The surface this nanobody covers on its target, a DUF2507 domain-containing protein from Bacillaceae, has two parts. One is an N-terminal stretch of mixed nonpolar and charged residues. The other is a hydrophobic loop and the acidic helix that follows it. All structures and binding effects described here are predicted, and none has been measured.

Target sequence: MTKEDKLESVEMAPVTENEPLIPAFGYEIIREFLLEDLLGKEGPQILYWAGKQLGRRFPLSSTEETITFFHDAGWGDLTLVKETKDELKWELTGELINRRFSINENTHFQLEAGFLAYQTEHQRKVVSESYEEQKKRANKVYFTVKTDNKDTI

Starting nanobody: QVQLVETGGGLVQPGGSLRLSCTASGFTSVRSSEHWVRQAPGKGLEWLSGIRIYFGNTFYADSVKGRFTISRDNAKNTLYLQMNSLQPDDTAVYFCAKVNKLYGEPPKVYWGQGTQVTVSS

Modelled complex:
Amino acid sequence: MTKEDKLESVEMAPVTENEPLIPAFGYEIIREFLLEDLLGKEGPQILYWAGKQLGRRFPLSSTEETITFFHDAGWGDLTLVKETKDELKWELTGELINRRFSINENTHFQLEAGFLAYQTEHQRKVVSESYEEQKKRANKVYFTVKTDNKDTI
Amino acid sequence: QVQLVETGGGLVQPGGSLRLSCTASGFTSVRSSEHWVRQAPGKGLEWLSGIRIYFGNTFYADSVKGRFTISRDNAKNTLYLQMNSLQPDDTAVYFCAKVNKLYGEPPKVYWGQGTQVTVSS
């Protein structure tokens, strides 16, 4: 009997239970309406900072872990499209991204941008900032994370 | 490649304490959990405790609740089991296990090789 077979014969605690699913609508009312109403005109700036703080709570060790986090969080399908000494460029797509564009013409991705900036700072140990560029006609968002290799942390 | 290495087993007198460690390497998702499982001589596997890595909430089997404490140092990727008030029937091989859950895939389970704990006078 393999180790995997042994675990299958062991009744595990609730920690191994499948997670419930929620409708996309529940995520969308919080993200596209509630947070905008709560935070007002400074919302994008506040969410960029909040994205960095969220990144500290979920420190990730690699681009693979970052991609998986976006998928698991319902933030979309993230792809690394360029990597240089001073820059990372990410592409974000997915059905939830398409829905956000259709729901709120003024939507923004500053929470995601701040999260990516933190993860790059954490992984490369240099000051990093992230900039979003929406390509609505192509149903895409790009994030350019720029690092300052002279300003280590 | 997920790998797990247990340390900290040994011989201890009844009533004693022991702290097991399990160092993990490789991929971790935010939905991952880590667990302690033991196998006493001639017996089957017994799940003891689990922890969700990022949320930190913990779970215990009734047989060890109050005596054993699970914890994790996420910076070191190290899982711990503090075992207090040990008795001869706690004698077993102790394994750590990691469960990686990814959306759209069955859970993947990885095991350490085990560390022996012997409680005897």

Numbering runs sequentially along each chain, with no antibody scheme. Residues belong to the binder unless marked as the target's. Each design is made from the best one so far, called the reference, and compared with it.

The first design combines F27R in CDR1 with Y54F in CDR2 and comes out behind in the prediction. In the starting nanobody, F27 lies against target E64, E65 and T68, while Y54 touches target F58 and hydrogen-bonds to the backbone of target P59. The variant cannot be placed reliably, so the cost could come from losing the ring at 27, the hydroxyl at 54, or both.

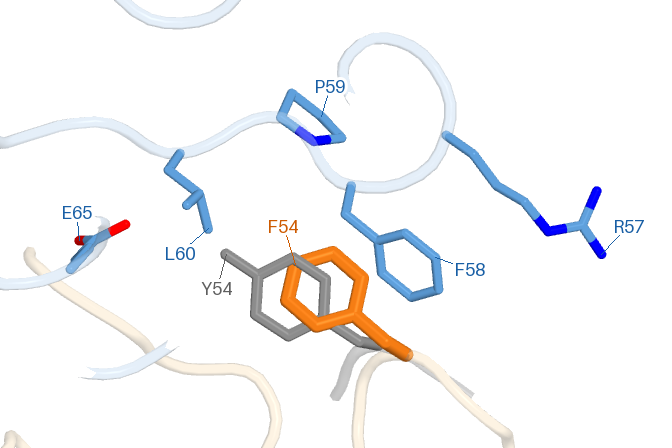
Y54F near target F58, P59 and L60, with the old side chain gray, the new one orange and target residues blue. The close-ups each come from a single predicted structure, whose polar contacts are dashed; only those that persist from model to model count as bonds in the text.

R31F, in CDR1, is expected to enhance affinity. Arginine forms a salt bridge with target E19 and touches target D72, whereas phenylalanine rests against both. R52 now pairs with target E19, and L45 and V99 pick up contacts with target L7 and T16. Plausibly the ring adds packing while another arginine takes over the charge pairing. This becomes the reference.

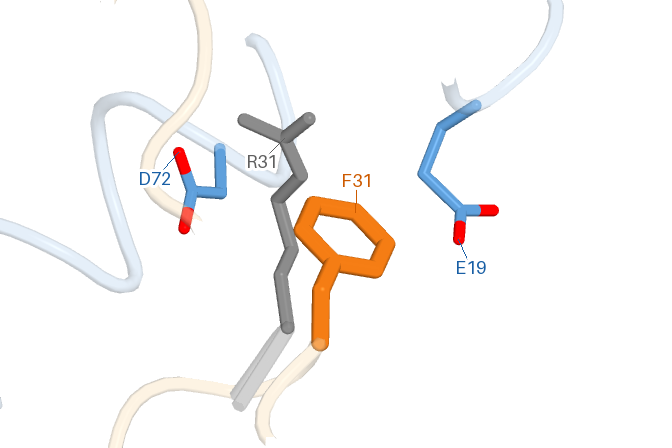
R31F beside target E19 and D72.

With L102I in CDR3, the design comes out ahead in the prediction. Leucine only grazes target T68 and D72, but isoleucine settles against that threonine. Its neighbours K101 and Y103 gain hydrogen bonds to target V15 and H71, respectively, so branching nearer the backbone may seat the whole loop better. The replacement is kept.

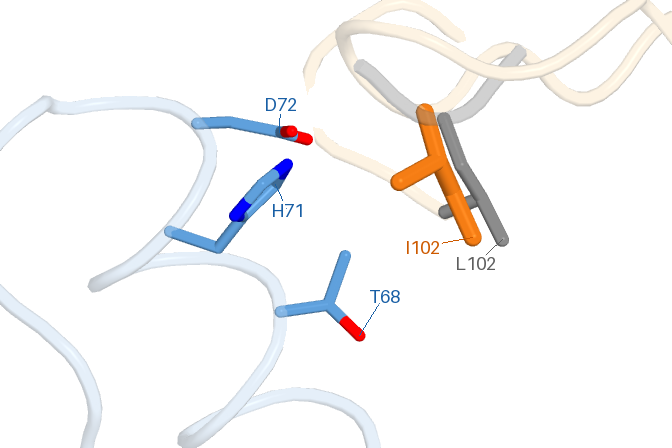
L102I with target T68, H71 and D72.

Back in CDR1, F31M is expected to reduce affinity. Methionine touches target E19 and D72 just as phenylalanine does, so the contacts don't explain the difference. A rigid, flat ring may cover this spot better than a flexible chain. F31 stays.

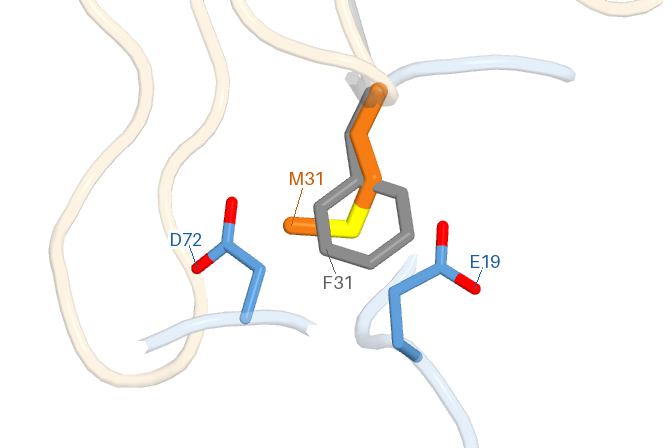
F31M beside target E19 and D72.

Pairing F27N in CDR1 with P107T in CDR3 puts the design far behind in the prediction. Asparagine still meets target E64 and E65, even hydrogen-bonding to the latter's backbone, but loses target T68. Elsewhere, F55 leaves target F58 and K101 loses its salt bridge to target E19. Neither residue at 107 makes a lasting contact, which casts suspicion on F27N, although an effect on CDR3 shape is possible. Both are dropped.

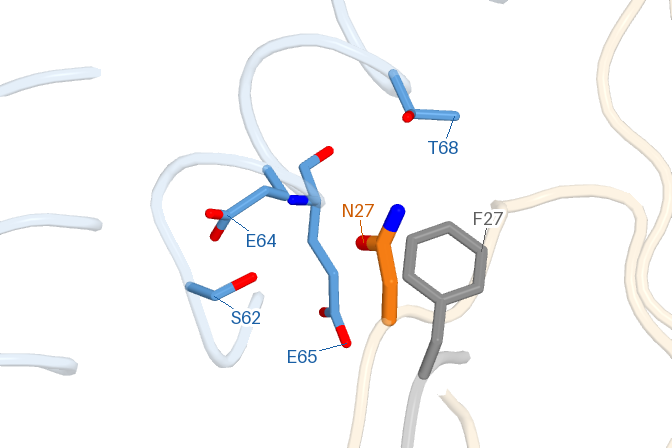
F27N with target S62, E64, E65 and T68.

The CDR1 replacement S33R is expected to reduce affinity. Serine sits against target V15, while arginine forms a salt bridge with target E19 instead, and R52 and K101 also lose hold of target V15. The extra charge probably adds little at a glutamate that already has partners, and the bulk may displace its neighbours. Serine is retained.

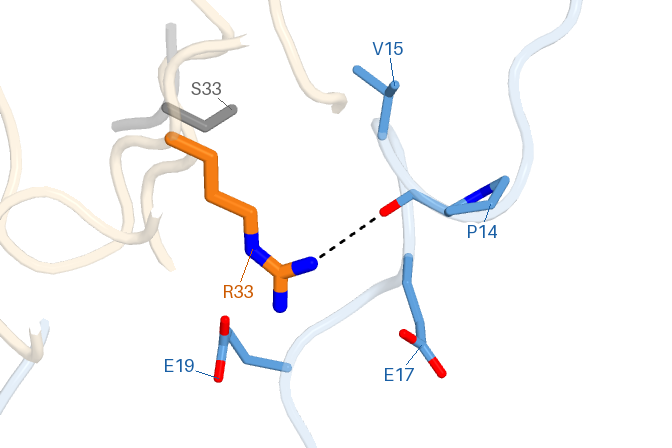
S33R among target P14, V15, E17 and E19.

K101I, in CDR3, comes out far behind in the prediction. Lysine donates hydrogen bonds to the backbone of target V15 and E17 and pairs with target E19. Isoleucine is shorter, has no polar tip and merely brushes target V15 and D72. Losing that polar network is the likely cost, and the reference is unchanged.

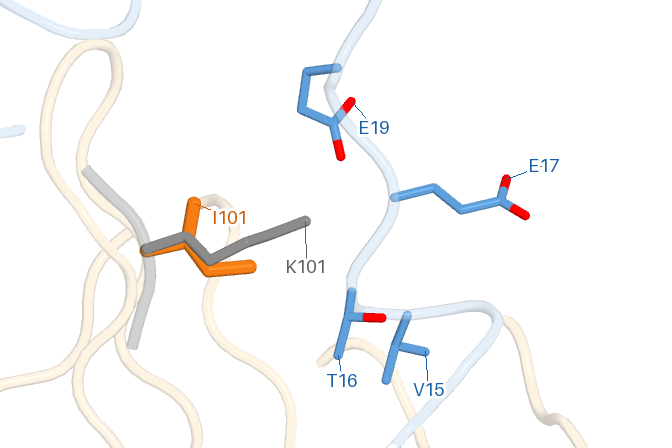
K101I with target V15, T16, E17 and E19.

For F27K in CDR1, a large reduction in affinity is expected. Lysine makes a salt bridge with target E64 but gives up the ring's packing across target E64, E65 and T68. Acidic side chains also offer carbon surface, and covering it seems to matter more here than matching their charge. F27 stays.

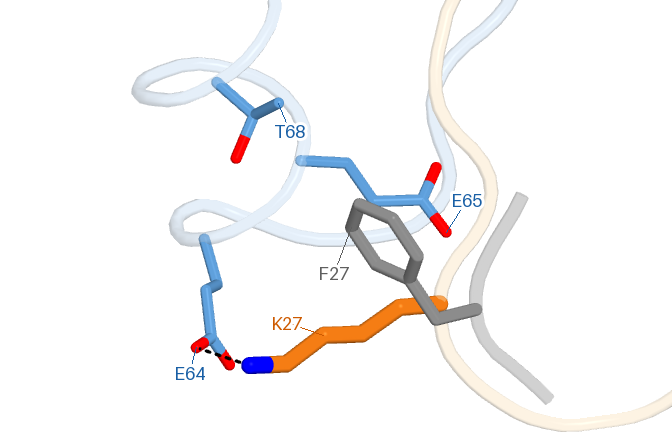
F27K beside target E64, E65 and T68.

Next door, G26H lands far behind in the prediction and is discarded. Both residues barely reach target E65, and K101 shifts a hydrogen bond from target V15 to T16, which hardly explains so large an effect. Glycine may allow a CDR1 backbone shape that other residues strain.

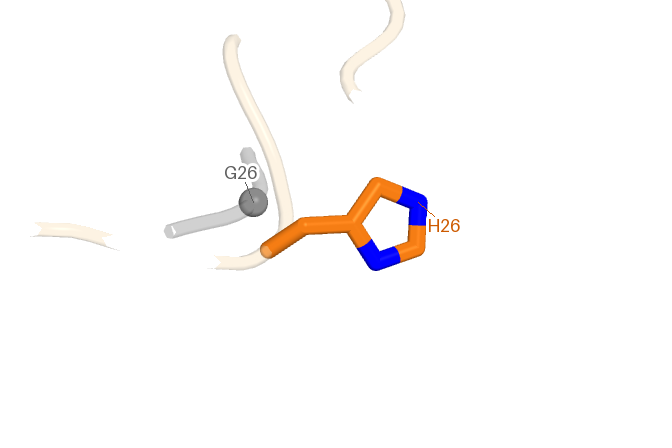
G26H, with no target residue close enough to be drawn.

Together, G26N in CDR1 and Y54R in CDR2 are expected to reduce affinity sharply. Arginine keeps contact with target F58 and adds a salt bridge to target D72, but lacks tyrosine's bond to target P59. N26 has no stable partner. The binder also shifts, taking F27 off its helix patch while I102 moves onto target E64 and E65. Either replacement could be responsible, and neither is kept.

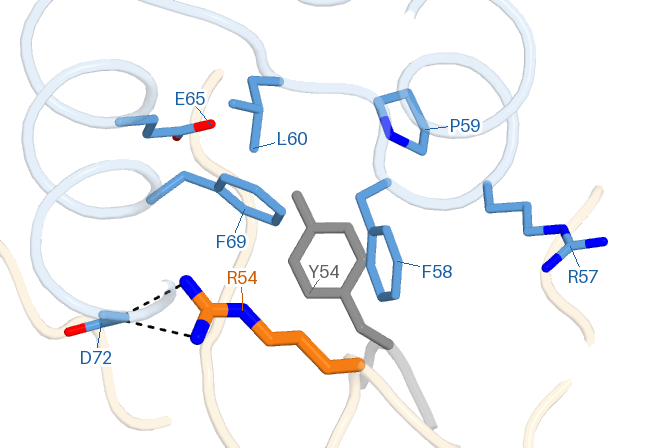
Y54R with target F58, P59, F69 and D72.

A design with S29P in CDR1 and Y103I in CDR3 comes out ahead in the prediction. Proline grazes target T68, where serine has no steady contact. Isoleucine preserves the packing against target L21 and D72 and the main-chain hydrogen bond to that aspartate, but loses the one to target H71. The contacts show no clear gain, so loop shape may be involved. Both replacements enter the reference.

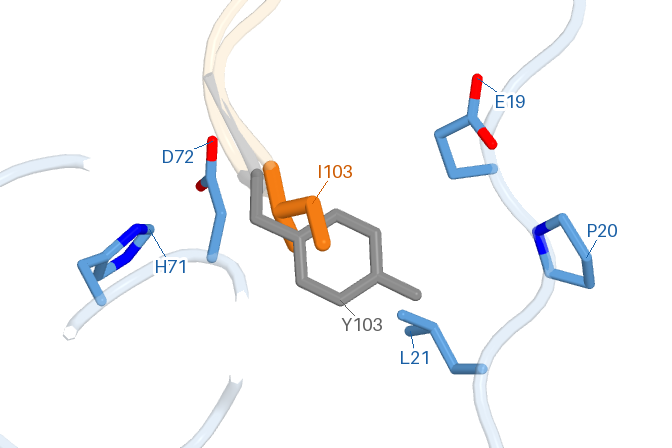
Y103I near target L21, H71 and D72.

G26R with T28H, both in CDR1, is expected to reduce affinity. Arginine only skims target S61 and E65, and position 28 keeps its main-chain hydrogen bond to target E65. Y54 gains contacts with target L60 and E65, but V30 loses target F58. The result fits a preference for glycine at 26, though T28H may contribute. The pair is set aside.

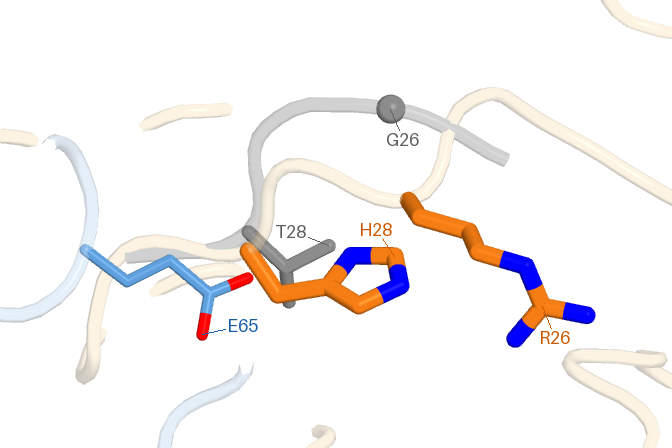
T28H and G26R near target E65.

F59V, in CDR2, comes out about level in the prediction. Phenylalanine covers target P14 and V15, whereas valine hardly reaches the proline, and H35 loses its contact with target V15 too. This ring's packing apparently contributes little. With nothing gained, the reference keeps F59.

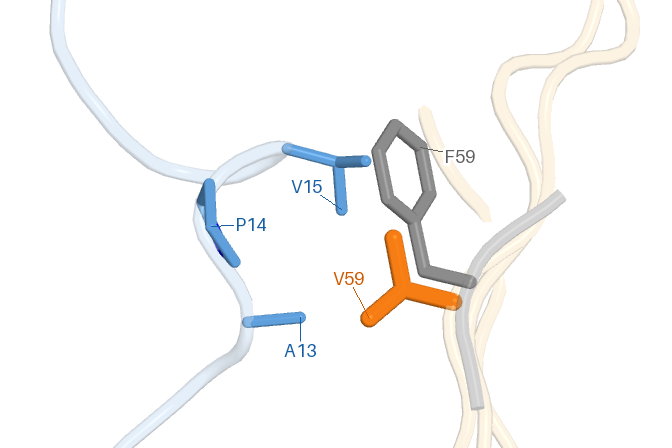
F59V with target A13, P14 and V15.

Expected affinity is essentially unchanged by K101R in CDR3. Lysine's bonds to target V15, E17 and E19 give way to hydrogen bonds with the backbone of target T16 and with target N18. Set beside K101I, this suggests that a long, positive hydrogen-bond donor matters more than its exact partners. Lysine remains.

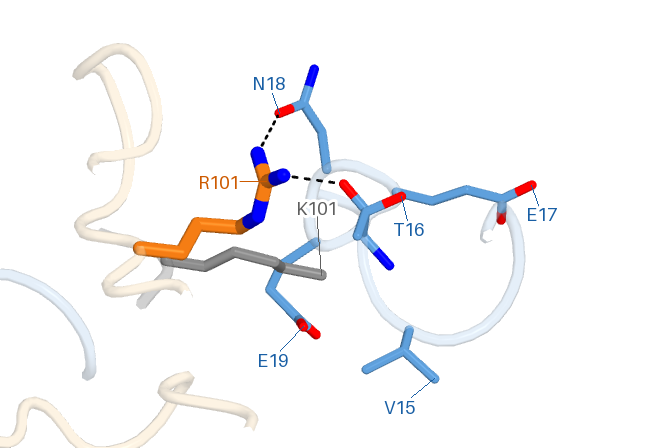
K101R along target V15, T16, E17, N18 and E19.

In CDR1, P29A roughly ties with the reference in the prediction, and proline is retained. Alanine loses only the faint contact with target T68. The earlier gain therefore seems not to need proline's rigidity. That points toward Y103I, although removing serine could itself have helped.

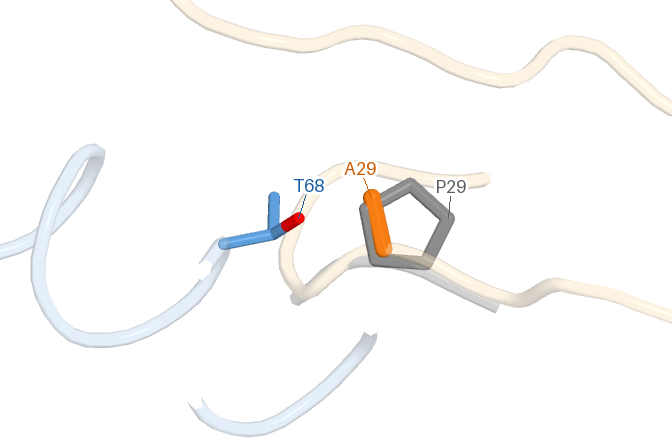
P29A near target T68.

K101G, in CDR3, is expected to reduce affinity greatly. Glycine has no side chain to reach target V15, E17 or E19, and it may loosen the loop as well. No dependable model of this complex emerges, but the outcome agrees with the need for a long polar donor. K101 stays.

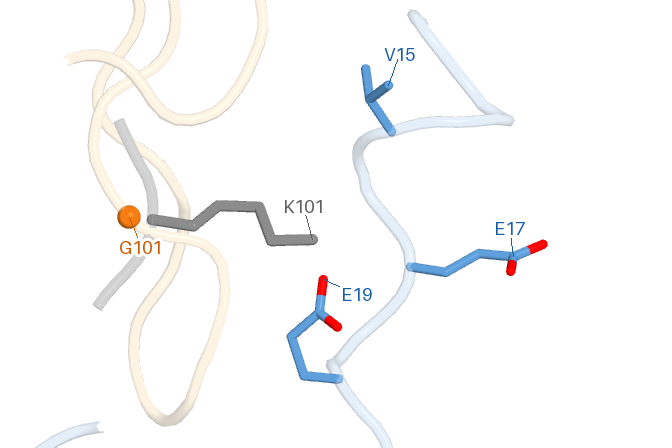
K101G laid onto the reference's pose, with target V15, E17 and E19.

The neighbouring replacement I102W comes out behind in the prediction. Tryptophan trades isoleucine's packing on target T68 for glancing contact with target T68 and D72, while I103 gains target E19. Leucine makes the same loose contacts, so shape appears to count for more than size here. Isoleucine is kept.

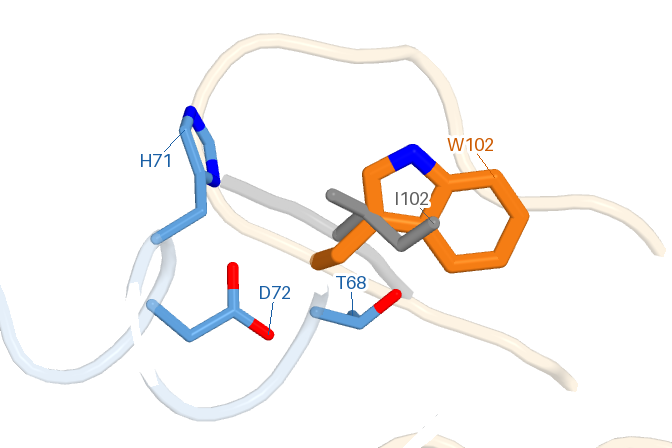
I102W with target T68, H71 and D72.

F55K, in CDR2, is expected to reduce affinity and is not adopted. Phenylalanine leans on target F58, while lysine finds no lasting partner. S33 also loses target V15, and R52 its salt bridge to target E19. A flexible, charged chain is probably a poor substitute for ring-to-ring packing.

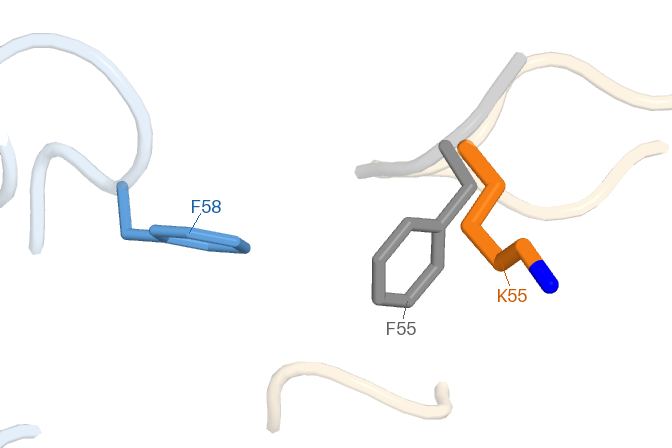
F55K beside target F58.

The best design overall carries S29P, R31F, L102I and Y103I. It comes out far ahead of the starting nanobody in the prediction, and its interface is modelled with confidence.

Final sequence: QVQLVETGGGLVQPGGSLRLSCTASGFTPVFSSEHWVRQAPGKGLEWLSGIRIYFGNTFYADSVKGRFTISRDNAKNTLYLQMNSLQPDDTAVYFCAKVNKIIGEPPKVYWGQGTQVTVSS

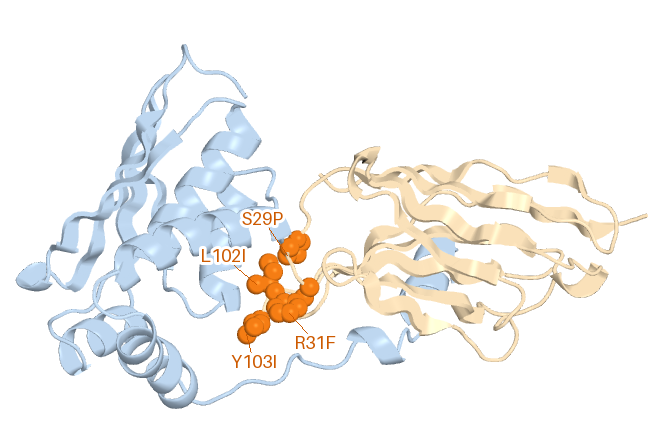
The whole final complex, with the target pale blue, the binder pale orange and side chains that differ from the start as orange spheres.

On the target's acidic helix, the predictions favor well-fitted nonpolar side chains: phenylalanine at 27 across target E64, E65 and T68, phenylalanine at 31 against target D72 and nearby E19, and isoleucine at 102 on target T68. Isoleucine also suits 103, by target L21 and D72, though its benefit is never separated from S29P. At the target's hydrophobic loop, they favor keeping the aromatic Y54 and F55 on target F58, with more direct evidence for F55.

Along the target's N-terminal stretch, they favor lysine or arginine at 101 to hydrogen-bond with the backbone, and a small residue such as serine at 33 beside target V15. R52 pairs with target E19, and H35, L45 and W47 add packing, but these positions are untested. Positions 29 and 59 tolerate alanine and valine, respectively.

The predictions argue against replacing G26, putting a short nonpolar residue at 101 or enlarging 102 to tryptophan. They also discourage adding positive charge simply because the surface is acidic: the designs that put a salt bridge at 27, 33 or 54 all give up existing packing and come out behind.